# Minibinder substitutions against an archaeal GNAT acetyltransferase

The target is an archaeal GNAT family N-acetyltransferase, possibly one domain of a larger protein.

Target sequence: MVVRRSRMAKPGEDLPAGYFATRYQTLRQPLGFPAGAEHIADDGQALHAWVGVDGEVVAVGRAHLIPPDEDGSAADHAGADAATCPAFAPLNGADDFPTPDELRPAFQIRQMGTLEKWRRQGCARDILELLETGARTQWGCASGWLQARLPAITFYERMGWTAFGPTYEVEGIGPHVSMYKLCR

Starting 68-residue binder: MKLTPAEKIRDAWDRLERAAERSGGDPAATRRAAREILREVVAGRSPGFTQLAQEVLDSALILPEARR

Modelled complex:
Amino acid sequence: MVVRRSRMAKPGEDLPAGYFATRYQTLRQPLGFPAGAEHIADDGQALHAWVGVDGEVVAVGRAHLIPPDEDGSAADHAGADAATCPAFAPLNGADDFPTPDELRPAFQIRQMGTLEKWRRQGCARDILELLETGARTQWGCASGWLQARLPAITFYERMGWTAFGPTYEVEGIGPHVSMYKLCR
Amino acid sequence: MKLTPAEKIRDAWDRLERAAERSGGDPAATRRAAREILREVVAGRSPGFTQLAQEVLDSALILPEARR
Repeated sequence: MVVRRSRMAKPGEDLPAGYFATRYQTLRQPLGFPAGAEHIADDGQALHAWVGVDGEVVAVGRAHLIPPDEDGSAADHAGADAATCPAFAPLNGADDFPTPDELRPAFQIRQMGTLEKWRRQGCARDILELLETGARTQWGCASGWLQARLPAITFYERMGWTAFGPTYEVEGIGPHVSMYKLCR
Repeated sequence: MKLTPAEKIRDAWDRLERAAERSGGDPAATRRAAREILREVVAGRSPGFTQLAQEVLDSALILPEARR
């Protein structure tokens, strides 16, 4: 019998020993980055979720609060080529689209990775649900934002996320699209 | 043959590690080197490349305990 557990840590809480190793293996090592590149400067302010199987961390993800006083221009990997977080940029012409004030506070999902052996078994779904719930309870977030690689769009759509804006290239990683979700 | 974007960032990381070694791990000198290396690496590149390069080089600066 395989014992599988999905867990989340609040900002600053300890993470299991394998958390960063799995982030490295899924998100940094395939790009050729050296050991150490799995640590991100604002990890201490983020929510982290993972799936453990028999003591091994097999999937990871994080969410962070998008600073309320920023205009979205400093969003990770977003750059000027990406559709910015809708909480900070007008989504012109859409009468039924929420205003930026209605979207704040907002969180961003980053660093979703699942070990190949464990893909398509609900790990990412469990992580995303924990992070969305955590962002609501920790920060009162009204919405979420993320940058999705094109193959992941269908997964996020099934989880209630909506793609918006153009497809853009994240140099060194591949084509992406921005997505958002209302926390209701 | 040109380096790929990821190879350029890896090379920048290696340069930063060497700079940190030359200064004996001095945090101020290492941060100055990181800014100089980043400026060179991202010149003429997309903003998305710039943010990825910055994040990876910042990772190299946040692991003082891992350097023991």

The target's site includes helical R28 and L31, loops spanning G32–A41 and D76–G79, strand residue R110, and the E171–I173 segment. All structures and binding effects here are computed, not measured.

Substitutions are in the binder, and the residues they contact are the target's. Each variant is built on and compared with the running best, initially the starting design.

## R10->M and L63->Y

R10 in helix 1 hydrogen-bonds to the G32 backbone and packs against P34, while L63 in helix 3 touches G36 and H39. The prediction is that binding is sharply down. No reliable pose emerges. Methionine cannot supply arginine's hydrogen bond and tyrosine adds bulk, so either could be responsible.

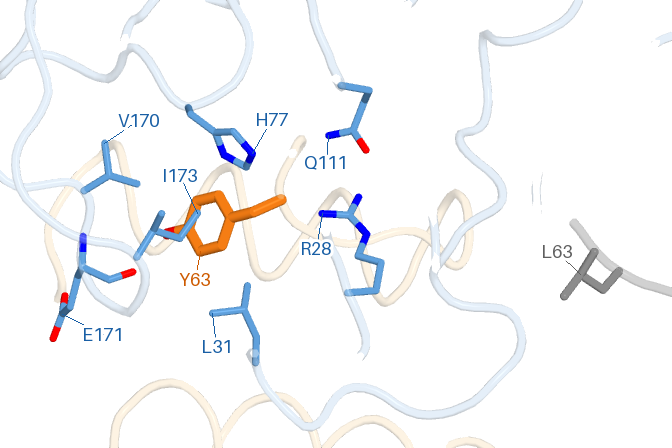
L63->Y overlaid on the earlier pose, with the old side chain gray, the new one orange and target residues, including R28, L31 and H77, blue. Each close-up shows one of several predicted models, with close polar atoms joined by dashes; the text goes by what most predictions agree on, which may be fewer bonds.

## A20->S

A20 makes no lasting target contact. Serine here seems to leave predicted affinity intact. It also stays off the interface, which probably explains the tolerance, and is not kept.

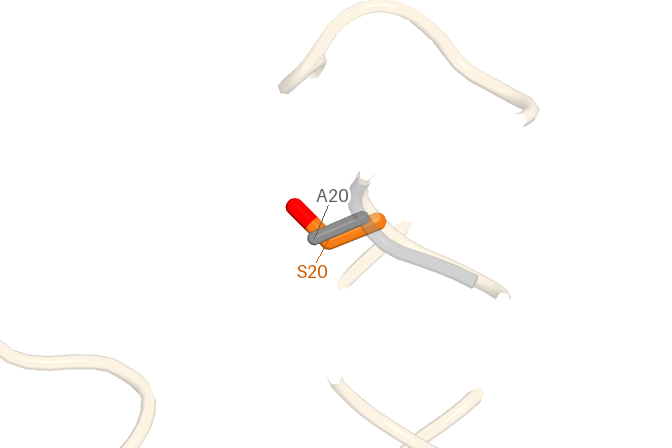
A20->S, with no target residue near enough to draw.

## E55->F

E55 in helix 3 forms salt bridges with R28 and R110 and rests against I40. Computed affinity worsens greatly. The binder's placement becomes uncertain, plausibly because an uncharged ring cannot pair with the arginines.

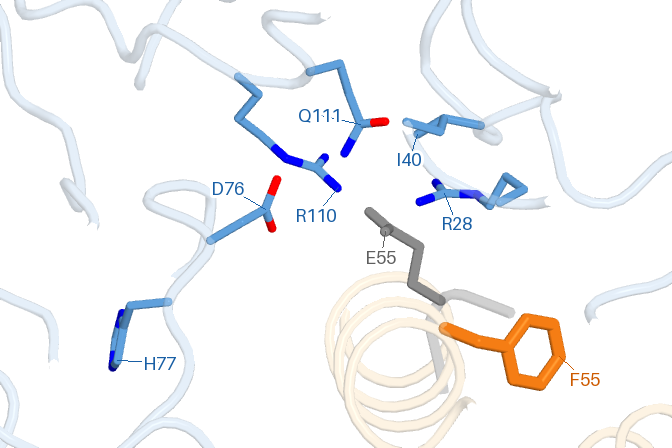
E55->F with target R28, I40 and R110.

## W13->M and S59->Q

W13 in helix 1 covers P34, G36 and A37. S59 in helix 3 touches A37 and hydrogen-bonds to the H39 backbone. The model points to a probable large loss in affinity and finds no dependable pose. Losing the broad ring or crowding the loop with glutamine could each explain this.

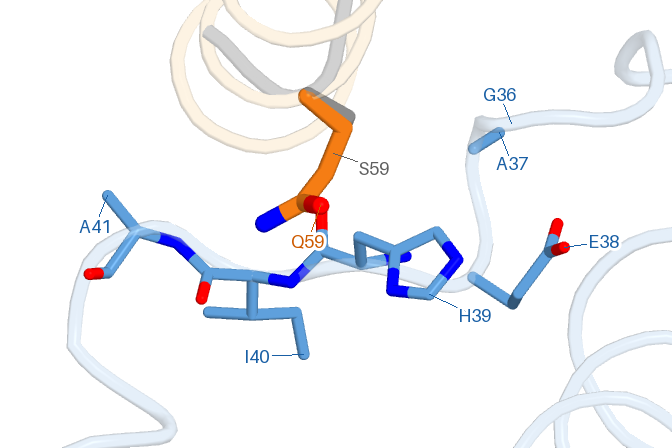
S59->Q overlaid on the earlier pose, with target A37, H39 and I40.

## I9->L

I9 in helix 1 packs against F33. With leucine, predicted binding is down. The docking is no longer well defined. Since these side chains are isomers, the position of the branch may matter for the fit.

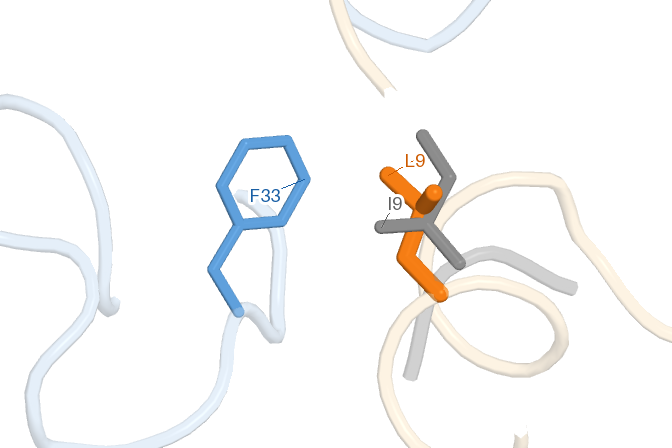
I9->L with target F33.

## Q51->S and L63->N

Q51 in helix 3 hydrogen-bonds to the S73 and H77 backbones and touches D76, and L63 lies against G36 and H39. The pair seems to leave modelled affinity intact. S51 only grazes D76 and H77, and N63 holds no contact, suggesting that the original interactions are dispensable. Neither substitution is kept.

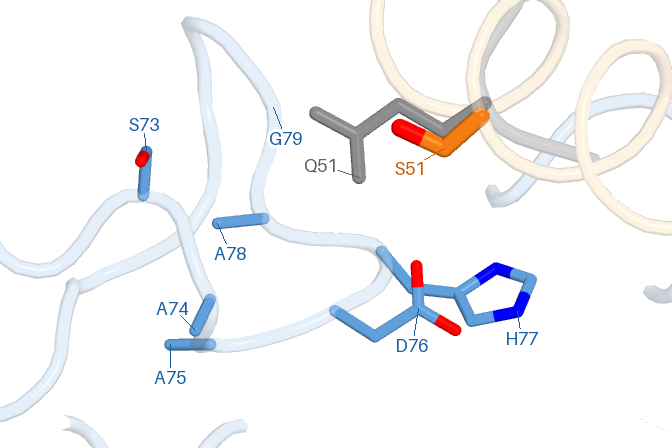
Q51->S with target S73, D76 and H77.

## E55->D

Aspartate shortens the binder side chain that bridges R28 and R110. Predicted affinity worsens severely, and no trustworthy pose remains. Together with the phenylalanine result, this suggests that the position needs both negative charge and glutamate's reach.

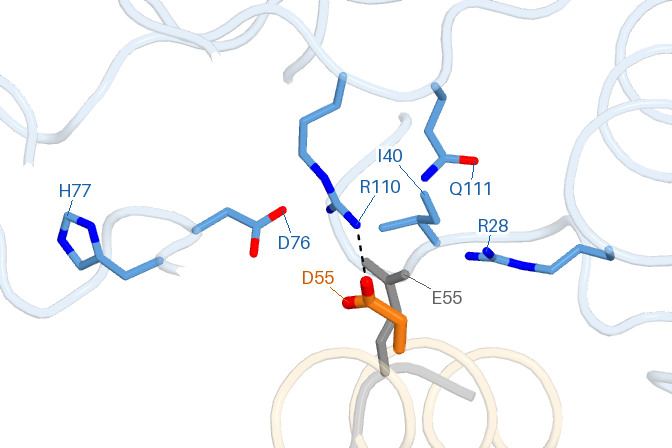
E55->D with target R28, I40 and R110.

## P5->Q and V56->Q

P5 in helix 1 sits against E171 and G172, and V56 in helix 3 against F33. The computed result is a probable heavy loss in affinity. The complex is not modelled with confidence. Polar glutamine may suit the F33 ring poorly, but the effects cannot be separated.

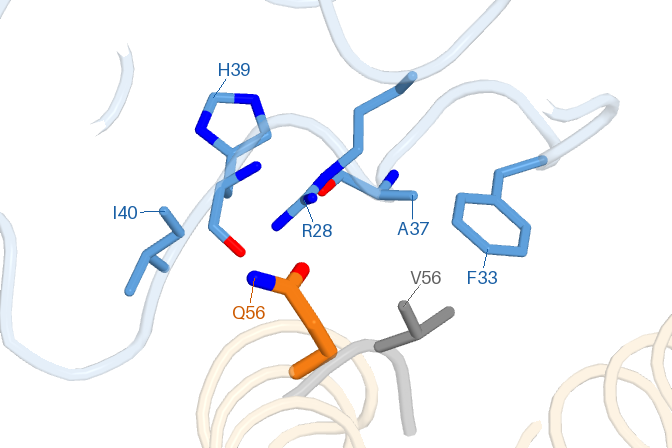
V56->Q overlaid on the earlier pose, with target R28, F33 and A37.

## P5->T

Here P5, which contacts E171 and G172, changes alone. Binding is predicted to go down, and the pose is uncertain. Proline's rigid ring may both steady the start of helix 1 and fit the target loop, a role that threonine or glutamine would struggle to fill.

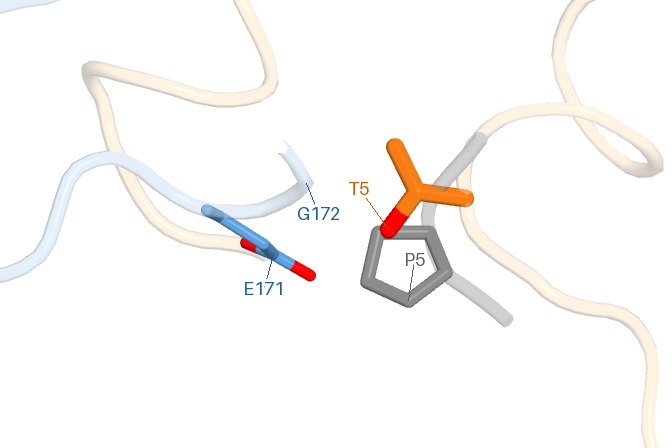
P5->T with target E171 and G172.

## W13->Y

Tyrosine replaces the tryptophan lying across P34, G36 and A37. This seems to diminish predicted affinity greatly. No convincing pose is found. Aromatic character alone appears insufficient, and the loop may need tryptophan's wider face, which methionine also lacks.

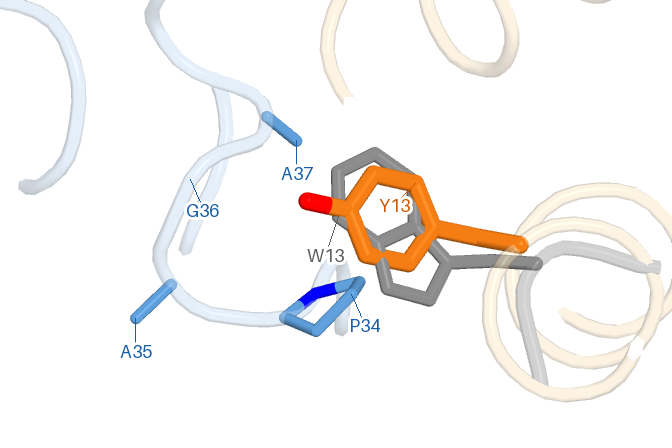
W13->Y with target P34, G36 and A37.

## P47->M

P47, at the start of helix 3, packs against G79. Modelled affinity worsens markedly. The binder finds no settled position, perhaps because long, flexible methionine neither shapes the helix start nor fits closely against the target backbone.

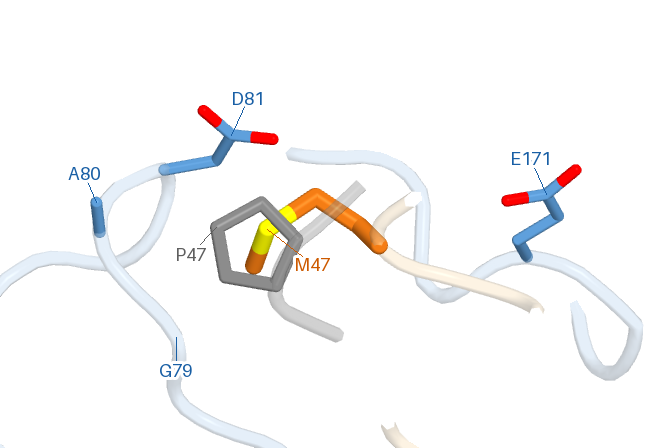
P47->M overlaid on the earlier pose, with target G79, A80 and D81.

## Q51->F

Phenylalanine replaces the glutamine that bonds to the S73 and H77 backbones and touches D76. The prediction is a probable gain in affinity. F51 packs against A75, D76 and R110. A ring beside arginine can offer a cation–π interaction, which may outweigh hydrogen bonds that already looked dispensable with serine. This variant becomes the running best.

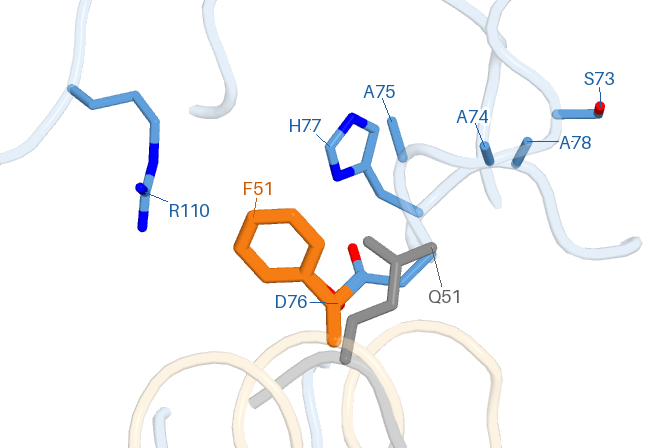
Q51->F with target A75, D76 and R110.

## S46->D

S46, in the loop before helix 3, hydrogen-bonds to E171. Computed binding is steeply down, with no credible pose. Aspartate likely replaces a hydrogen-bond donor with a charge that repels the target glutamate.

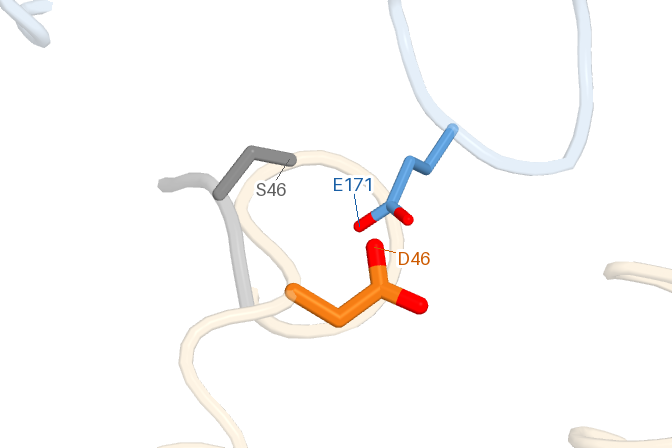
S46->D overlaid on the earlier pose, with target E171.

## A6->L

A6 in helix 1 touches only F33. Leucine seems to enhance predicted affinity. L6 reaches L31 and G172 as well as F33, although binder P5 loses its G172 contact. The larger side chain probably fills hydrophobic space that alanine leaves open. It joins F51 in the running best.

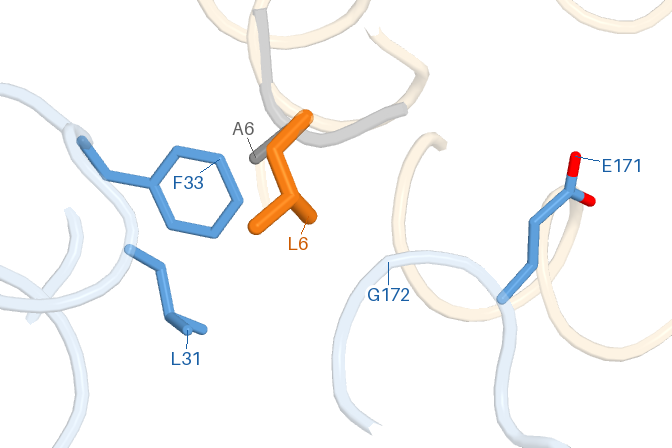
A6->L with target L31, F33 and G172.

## P64->L and A66->R

P64 and A66, late in helix 3, have no persistent target contacts. Modelled affinity improves. R66 hydrogen-bonds to H39 and packs against it, while L64 stays off the target. Arginine's reach may help, as may removing a proline from the helix, and neither is tested alone. Both are carried forward.

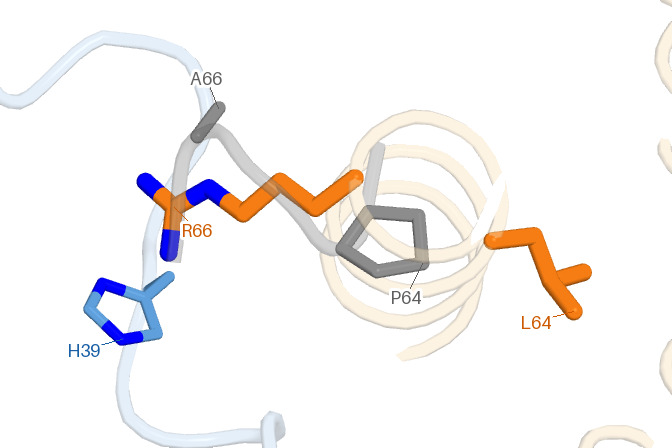
A66->R and P64->L, with the old binder overlaid on the new pose and target H39 drawn.

## L6->A and R66->E

L6 contacts L31, F33 and G172, and R66 engages H39. The calculation indicates a probable loss in affinity. A6 retains only F33, and E66 does not hold H39. Elsewhere, binder G48 gains a backbone hydrogen bond with H77 and binder L52 touches I173, but these apparently fail to compensate. Either substitution could account for the decline.

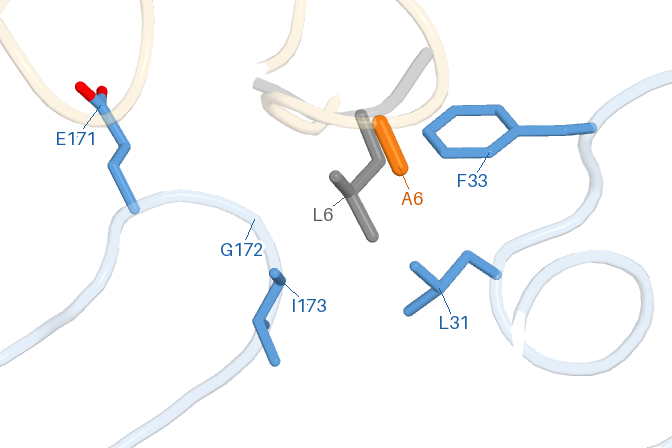
L6->A with target L31, F33 and G172.

## F49->M and F51->L

In the running best, helix 3 residues F49 and F51 pack against E171 and R110, respectively. Predicted binding is down. M49 scarcely reaches E171, and L51 contacts A74, D76 and H77 instead of R110. Flat rings may suit these surfaces better, though the share of each is unknown.

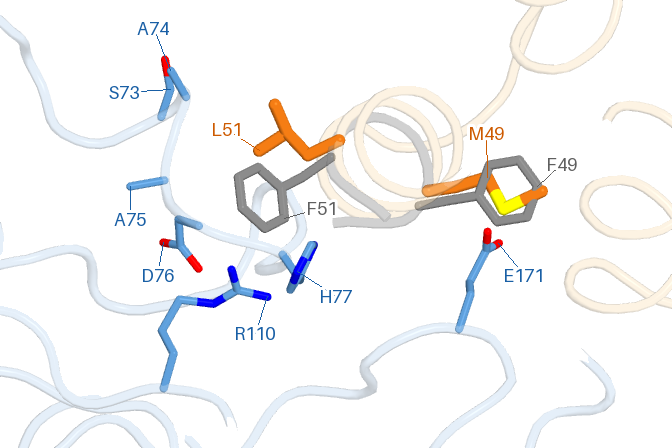
F51->L and F49->M with target D76, R110 and E171.

## G48->N

G48 in helix 3 just brushes H77. Asparagine seems to leave computed affinity intact. N48 hydrogen-bonds to Q147 and the A78 backbone and packs against V170. These added contacts do not explain the flat result, though the cost of displacing water may offset them. It is not kept.

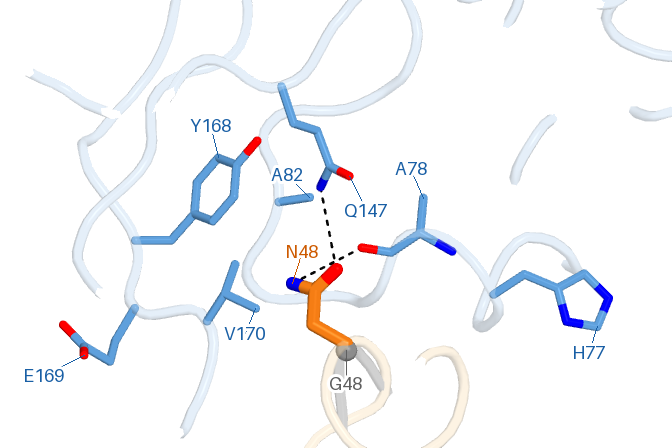
G48->N with target A78, Q147 and V170.

## The resulting design

The overall best carries A6->L, Q51->F, P64->L and A66->R. Its interface is confidently modelled, and its predicted binding is far better than that of the starting design.

Final sequence: MKLTPLEKIRDAWDRLERAAERSGGDPAATRRAAREILREVVAGRSPGFTFLAQEVLDSALILLERRR

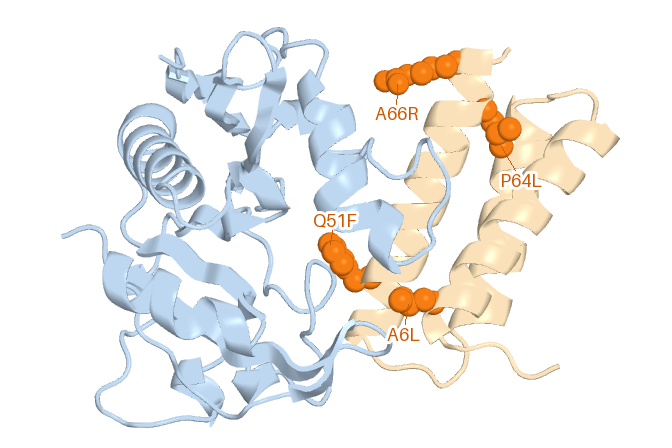
The final complex, with the target pale blue, the binder pale orange and side chains that differ from the start as orange spheres.

## What this target wants from a binder

The predictions favor hydrophobic packing around target F33, supplied by binder L6, I9, L52 and V56, with leucine preferred to alanine at 6 and isoleucine to leucine at 9. Along the adjoining target loop, they favor tryptophan at 13. Binder R10 and S59 make backbone hydrogen bonds there, though neither is varied alone.

The target's R28 and R110 appear best served by glutamate at binder position 55, with phenylalanine at 51 against R110. Target E171 meets binder R45, F49 and the hydrogen-bonding S46. The predictions also favor prolines at 5 and 47, and the combination of L64 with an R66 that reaches target H39.

They argue against shortening or neutralizing E55, shrinking W13, replacing those prolines, or placing an acid at 46. Serine at 20 and extra hydrogen bonds from position 48 bring no predicted benefit.